The starting design is a nanobody (VHH) modelled against a possible transcriptional regulatory protein from Mycobacteriales. All structures and binding outcomes here are computer predictions, not measurements.

Target sequence: MALLLREAIGDTLRSARSGQGKTLREVSDSARVSLGYLSEVERGRKEASSELLAAICGALDVPLSQVLSEVSERLARREAPVAASEAALASTAGSLSGIDVATKVVIPQVRAMAAA

Starting nanobody: QLQLQESGPGLVKPSETLSLTCTVSGGSIGLFSYAQGWIRQPPGKGLEWIGHINAFGRTSYNPSLENRVTISVDTSKNQFSLKLSSVTAADTAVYYCARWEEYDDDPYELNVRGQGTLVTVSS

This is the structural model for those sequences.
Amino acid sequence: MALLLREAIGDTLRSARSGQGKTLREVSDSARVSLGYLSEVERGRKEASSELLAAICGALDVPLSQVLSEVSERLARREAPVAASEAALASTAGSLSGIDVATKVVIPQVRAMAAA
Amino acid sequence: QLQLQESGPGLVKPSETLSLTCTVSGGSIGLFSYAQGWIRQPPGKGLEWIGHINAFGRTSYNPSLENRVTISVDTSKNQFSLKLSSVTAADTAVYYCARWEEYDDDPYELNVRGQGTLVTVSS
């Protein structure tokens, strides 16, 4: 299953906004779009034009080029798993040695101990 | 390959400040989609989230530690750091640097982590 471009853009914009602690209202007011429109763009339910993307990035005070770079990274991860998930029924060894070993040994019991 | 490596003193005296640095290679710490930070595991105990910092410098700390912890980032060196002040023997642990997805509210579900470094607090 592939991640749609509008979904990757929306996720990246949301990360940039929430990472700065800005509200939907602050950013929508600054970009001169409605709050509902920005919310739908962040959820990947609407495709923003290049002018609106530039306005939103300006309101977020982040370079559009960095947004697109992170969008590309998000898509690349999903494109690899989509092709690899069809083939990953057959092969997993190469990607486990460098990336997933520490993540798969993630902390399965900390919440249970903390909840005493 | 994204890799995180802890560095810093393995022995710290009580009441002093524990200071660790994490060096990231194979990827940038300046990405909006991720936050970087620290987790520790005291001997014989479970893992404890310490805190993390995002690309914009905003921090989130474990409330039990927030009065003593500072996490900072140096994007020019692709490094981030931990300072934990006024340490006691209870702060003896294996310390791990780690990366989370920024919008993930689960501090125990990591994207990537380092190998860990033991820090002992002792006279």
């Amino acid at each position: 299953m592939a991640l749609l471009l509008r979904e990757a853009i929306g996720d990246t914009l949301r990360s940039a906004r929430s990472g700065q602690g800005k509200t939907l209202r602050e950013v929508s007011d600054s970009a001169r779009v409605s709050l509902g429109y920005l919310s739908e763009v962040e959820r990947g339910r609407k495709e923003a034009s290049s002018e609106l993307l530039a306005a939103i990035c300006g309101a977020l005070d982040v370079p559009l080029s960095q947004v697109l770079s992170e969008v590309s990274e998000r898509l690349a991860r999903r494109e690899a798993p989509v092709a690899a998930s069809e083939a990953a029924l057959a092969s997993t060894a190469g990607s486990l040695s460098g990336i997933d070993v520490a993540t798969k040994v993630v902390i399965p019991q900390v919440r249970a101990m903390a909840a005493a | 390959q994204l890799q995180l490596q802890e560095s810093g003193p393995g022995l710290v005296k009580p009441s002093e400040t524990l200071s660790l640095t994490c060096t990231v290679s194979g990827g940038s710490i300046g990405l909006f989609s991720y936050a970087q930070g620290w987790i520790r595991q005291p001997p014989g105990k479970g893992l404890e989230w310490i805190g993390h910092i995002n690309a914009f410098g905003r921090t989130s700390y474990n409330p039990s530690l927030e009065n003593r912890v500072t996490i900072s980032v140096d994007t020019s060196k692709n490094q981030f750091s931990l300072k934990l002040s006024s340490v006691t023997a209870a702060d003896t642990a294996v310390y791990y640097c780690a990366r989370w997805e920024e919008y993930d509210d689960d501090p125990y579900e990591l994207n990537v982590r380092g190998q860990g470094t033991l820090v002992t607090v002792s006279s």

Numbering runs sequentially along each chain rather than by an antibody scheme, and residues belong to the binder unless marked as the target's.

In CDR1, F32 lies against target A16, V62, Q66, V67 and E70, while S33 hydrogen-bonds to target E70 and R74, and Y34 to target R77. In CDR2, F56 covers target A16, G19, Q20 and V62, flanked by N54 and R58. Framework L47 and CDR3 residue Y108 rest on target I107.

The first design changes E to N at position 102 in CDR3, where the glutamate only grazes target S15 and G19. Predicted affinity is higher, and this becomes the current lead. The pose adjusts, with N102 just reaching target S15 and N54 no longer resting on target G19. These contacts do not explain the gain, though removing a charge from a very acidic loop may help.

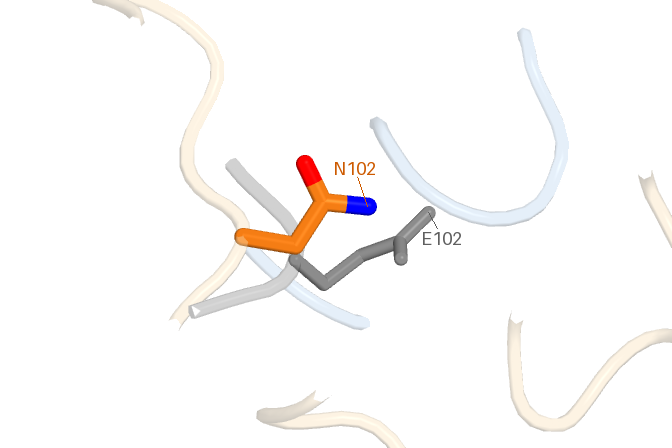
E to N at position 102, with the old binder laid onto the new pose, the old side chain gray and the new orange; target residues, blue in close-ups, are too distant to appear. Dashes in these pictures mark polar contacts in a single prediction; only those that persist from model to model count as bonds in the text.

The next design combines G to P at position 30 with S to P at position 33, both in CDR1. G30 skims target Q66 and E70, and S33 hydrogen-bonds to target E70 and R74. The pair is predicted to destabilize the complex severely. No reliable pose emerges. Proline restricts the backbone and lacks both an amide hydrogen and serine's hydroxyl, but either edit could be responsible.

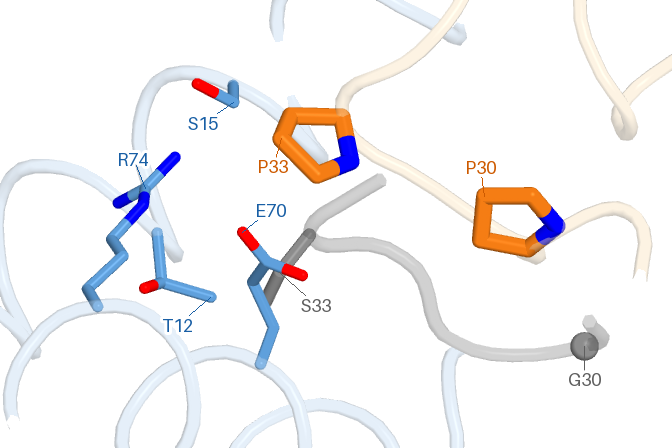
G to P at position 30 and S to P at position 33, with target T12, S15, E70 and R74.

Another pairing is S to Y at position 33 and F to Y at position 56. It alters the serine bonded to target E70 and R74 and the ring covering target A16, G19, Q20 and V62. Predicted affinity is far lower, and the binder cannot be placed with confidence. Added bulk at 33 or a poorly accommodated hydroxyl at 56 might be the cause.

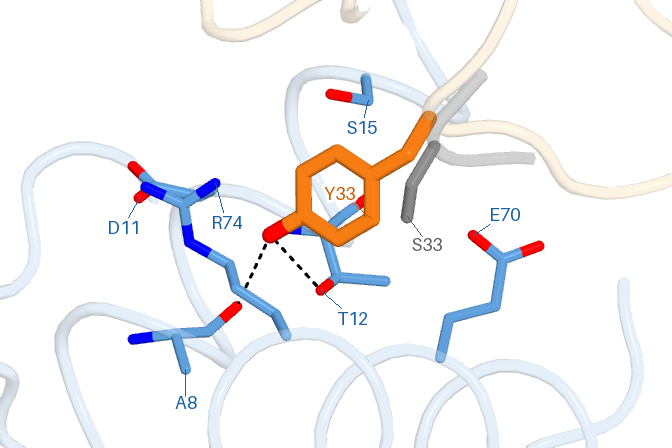
S to Y at position 33, near target T12, S15, E70 and R74.

Taken alone, S to Y at position 33 replaces the same partner of target E70 and R74. It is predicted to weaken binding. The tyrosine leans on target E70 without serine's hydrogen bonds, and in the shifted pose Y103 bonds to target R77. A small polar residue seems to fit better. The loss is milder than with the pair, suggesting that Y56 adds harm there.

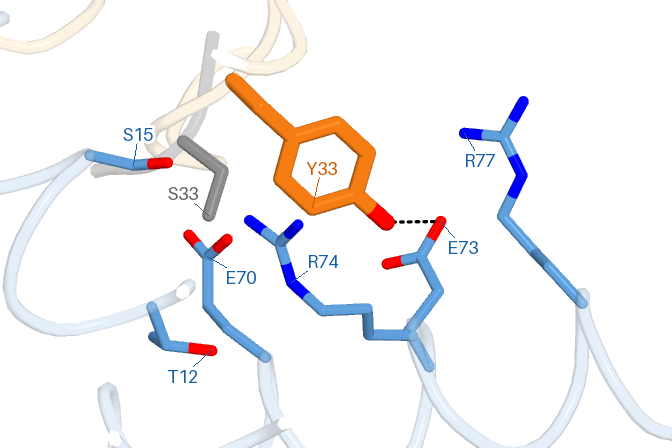
S to Y at position 33, with target E70, E73, R74 and R77.

F to N at position 32 replaces the CDR1 ring nestled among target T12, A16, V62, Q66, V67 and E70. This edit is predicted to diminish binding sharply. There is no trustworthy pose, but a small polar amide is probably a poor cover for alanine and valine side chains.

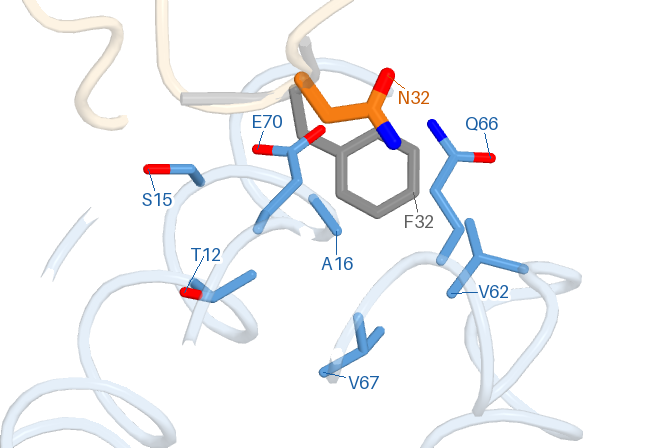
F to N at position 32, laid onto the earlier pose, among target A16, V62, V67 and E70.

Nearby, Y to R at position 34 removes a tyrosine that hydrogen-bonds to target R77. Predicted affinity is much lower than for the current lead. The modelled placement is uncertain, though repulsion between the new arginine and target R77 is a plausible reason.

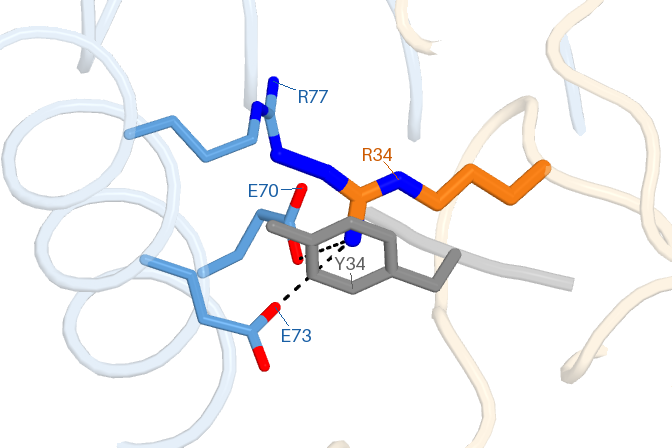
Y to R at position 34, with target E70, E73 and R77.

L to R at position 31 in CDR1 comes with Y to I at position 103 in CDR3. The leucine rests against target E70 and E73, while the tyrosine brushes target D11 and S18. Together they are predicted to strengthen binding, and both pass into the current lead.

R31 stays against target E70, forms salt bridges with target E70 and E73, and hydrogen-bonds to target S69. I103 has no lasting contact. As the pose moves, E101 pairs with target R74, and framework L47 and W49 meet target V105 and I107, respectively. A positive charge on this acidic helix face is the likeliest explanation, although the edits are not tested separately.

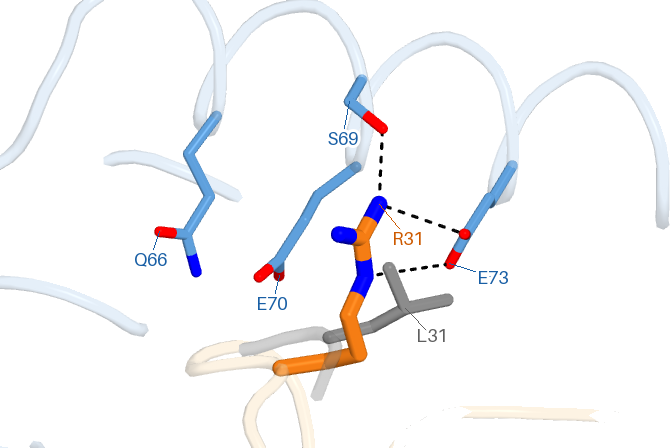
L to R at position 31, with target Q66, S69, E70 and E73.

The following design makes R to F at position 31 and F to Y at position 56. R31 engages target S69, E70 and E73, and F56 sits over the patch around target A16 and V62. The combination is predicted to weaken binding greatly and yields no dependable pose. Phenylalanine cannot form salt bridges, and Y56 is again suspect, but their shares are unknown.

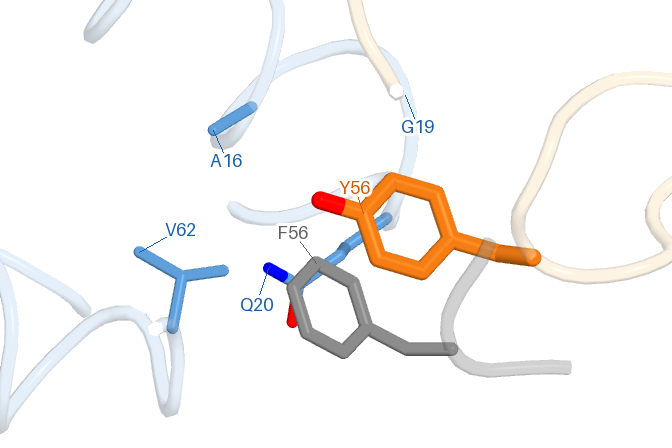
F to Y at position 56, with target A16, G19, Q20 and V62.

R to K at position 31 is paired with R to T at position 58. R31 bonds to target S69, E70 and E73, while R58 in CDR2 bonds to the backbone of target G19 and lies against target Q20. Predicted affinity is lower. K31 keeps the salt bridge to target E73 but loses the other polar bonds, and T58 keeps the backbone bond but leaves target Q20. Arginine's reach and broad bonding tip may matter at either site.

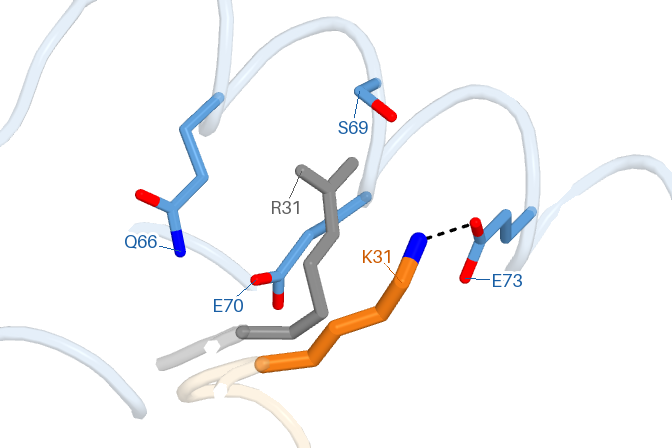
R to K at position 31, with target Q66, S69, E70 and E73.

Next come R to Y at position 58 and D to F at position 106. R58 contacts target G19 and Q20, and D106 in CDR3 lightly touches target R14 and Q109. These edits are predicted to destabilize the complex. Y58 still meets target Q20 but drops the backbone hydrogen bond, and F106 finds no steady partner. L47 and H52 also slip off target V105 and I107, so several losses could contribute.

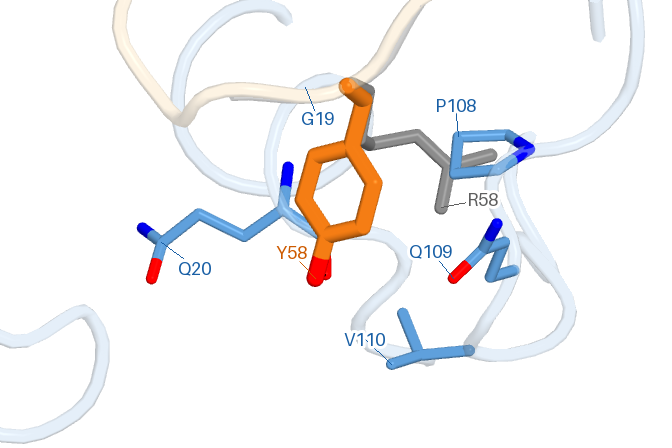
R to Y at position 58, with the old binder laid onto the new pose, near target G19, Q20 and Q109.

F to Q at position 32 again replaces the ring seated on target A16, V62, V67 and their neighbours. Predicted affinity is far lower, with no convincing pose. Glutamine is longer than asparagine yet fares similarly, suggesting that this site needs a large nonpolar surface.

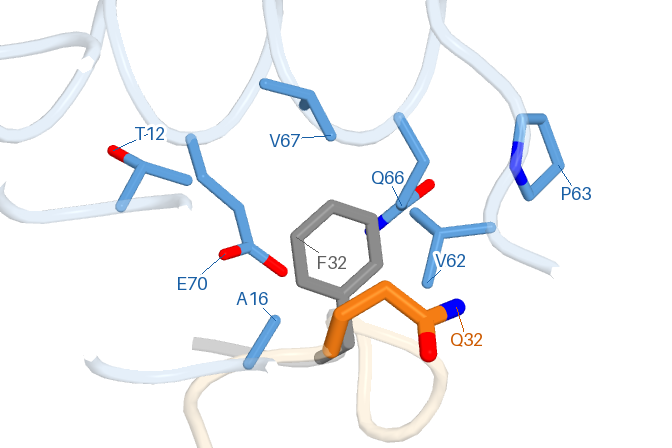
F to Q at position 32, among target A16, V62, Q66, V67 and E70.

In CDR3, W to F at position 100 shrinks a ring that rests on target I107. Predicted affinity is about the same, and the current lead keeps W100. Phenylalanine preserves that contact, so the smaller ring appears sufficient. Elsewhere, D105 gains a salt bridge to target R14 as E101 loses its own to target R74, changes that may offset each other.

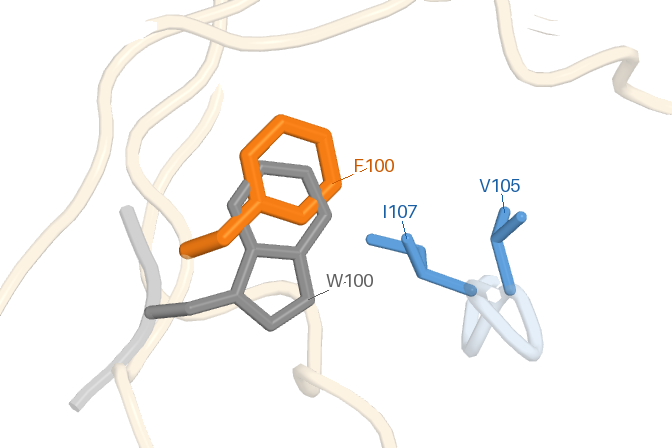
W to F at position 100, with target V105 and I107.

P to S at position 107 replaces a CDR3 proline lying against target Q109. The edit is predicted to boost binding and joins the current lead. Serine itself only grazes target V106, but the pose changes: N102 now hydrogen-bonds to target R14 and S15, F32 trades target T12 for target S15, and I39 and L47 leave target V105. Releasing proline's constraint may let the loop settle more favorably.

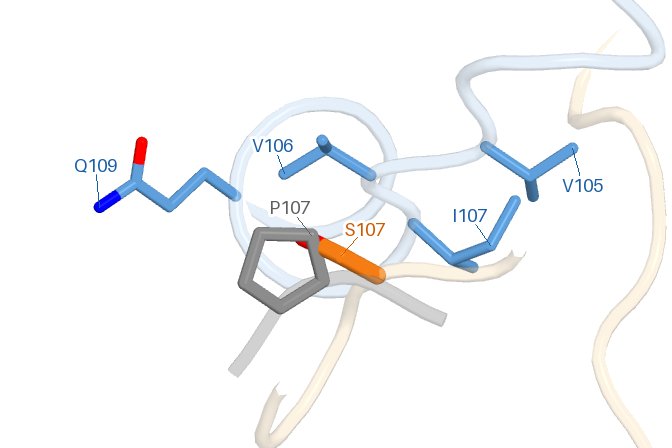
P to S at binder position 107, with target V105, V106, I107 and Q109.

R to G at position 31 removes a side chain that now bonds to target S69, rests on target E70 and pairs with target E73. This is predicted to diminish binding. Glycine hardly reaches target E70, and G30 loses its backbone hydrogen bond to target Q66. Both the missing contacts and a looser loop probably count.

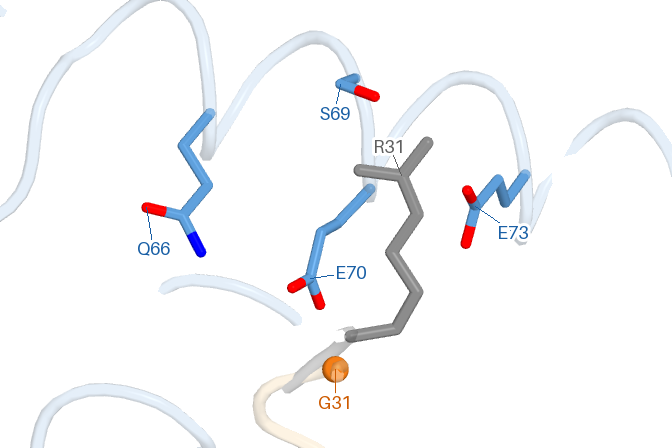
R to G at position 31, with target Q66, S69, E70 and E73.

D to F at position 104 changes a CDR3 aspartate in marginal contact with target R14. Predicted affinity is lower. Phenylalanine's contact is just as faint, but W49 leaves target I107, and D105 loses its salt bridge to target R17 while also escaping the like charge of target E42. The cost seems indirect, arising from the altered pose.

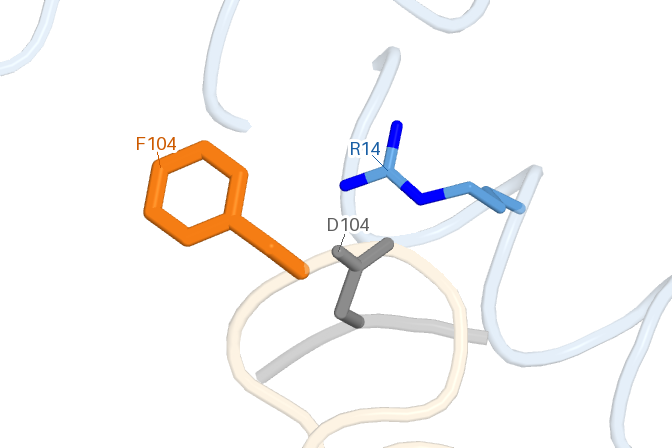
D to F at position 104, with the old binder laid onto the new pose, beside target R14.

R to G at position 31 returns alongside S to N at position 60. R31 contacts target S69, E70 and E73, whereas S60 in CDR2 has no regular partner. The design is predicted to weaken binding. N60 stays unengaged, the losses seen with G31 alone recur, and W49 leaves target I107. The glycine could account for the outcome by itself.

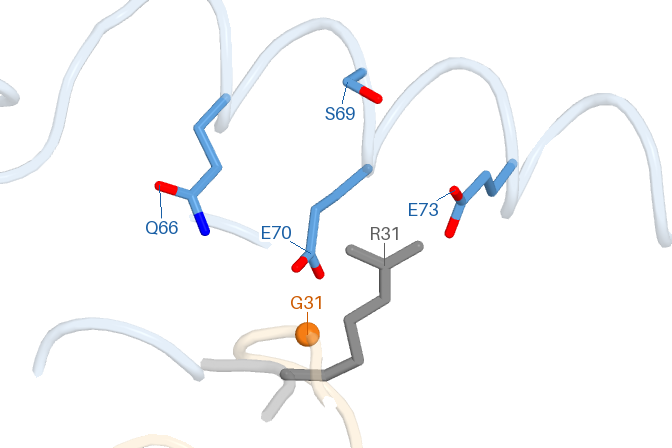
R to G at position 31, beside target Q66, S69, E70 and E73.

S to E at position 60 puts a charge in place of that unengaged serine. Predicted affinity is essentially unchanged, and the edit is not kept. Glutamate also makes no stable contact, which may explain the indifference, although W49 moves off target I107.

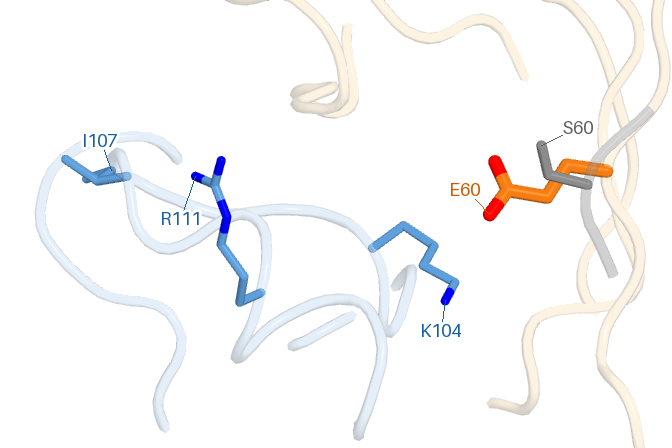
S to E at position 60, with target K104, I107 and R111.

Another design joins R to G at position 31 with N to L at position 102. R31 engages target S69, E70 and E73, and N102 hydrogen-bonds to target R14 and S15. The pair is predicted to destabilize the complex substantially. G31 and L102 merely brush target E70 and S18, respectively, and S33 loses its hydrogen bonds to target E70. The drop exceeds that for G31 alone, suggesting that asparagine's polar contacts matter.

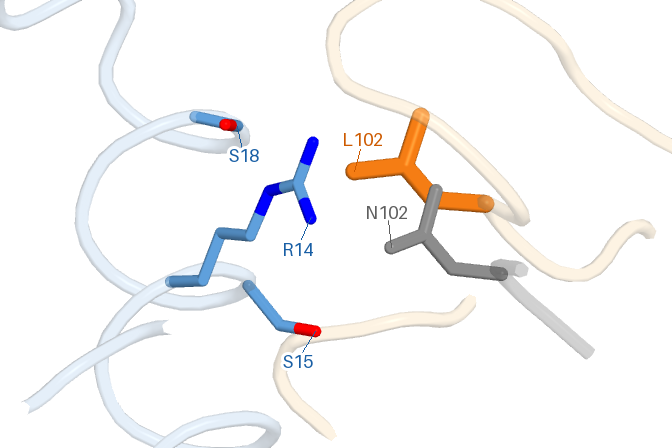
N to L at position 102, with target R14, S15 and S18.

S to P at position 60 places a rigid residue where serine has no consistent contact. Predicted affinity holds about level, so the current lead stands. P60 settles against target I107 as W49 leaves it, perhaps an even exchange.

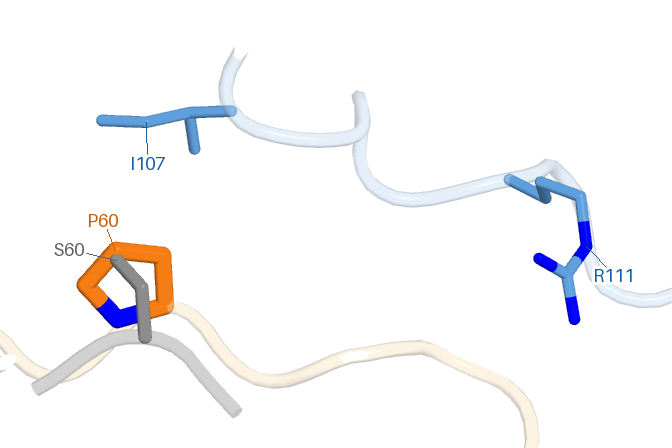
S to P at position 60, with target I107 and R111.

The best design overall carries L to R at position 31, E to N at position 102, Y to I at position 103 and P to S at position 107. Its predicted affinity is far higher than that of the starting design, and its interface is modelled with confidence.

Its sequence: QLQLQESGPGLVKPSETLSLTCTVSGGSIGRFSYAQGWIRQPPGKGLEWIGHINAFGRTSYNPSLENRVTISVDTSKNQFSLKLSSVTAADTAVYYCARWENIDDDSYELNVRGQGTLVTVSS

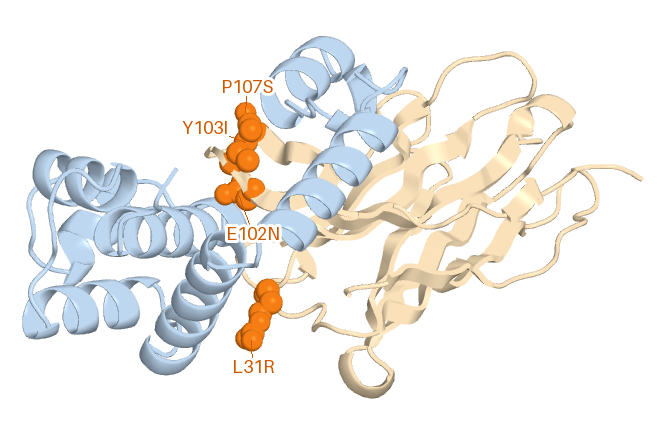
The whole final complex, with the target pale blue, the binder pale orange and the side chains that differ from the start as orange spheres.

For this target, the predictions favor a CDR1 that matches a nonpolar patch and the charged helix beside it. That means an aromatic F32 against target A16, V62 and V67, arginine at 31 facing target E70 and E73, a small hydrogen-bonding S33, and Y34 reaching target R77. In CDR2 they favor keeping F56 and R58 around target G19 and Q20, though that evidence comes from paired edits. In CDR3 they favor a neutral polar N102 near target R14 and S15, and serine over proline at 107. Position 60 tolerates glutamate or proline, and position 100 a smaller aromatic ring.

The predictions argue against polar amides at 32, tyrosine at 33 and probably 56, arginine at 34, glycine at 31, and prolines together at 30 and 33. They also discourage trading the polar CDR3 residues at 102 and 104 for hydrophobic ones, which find little there to rest on.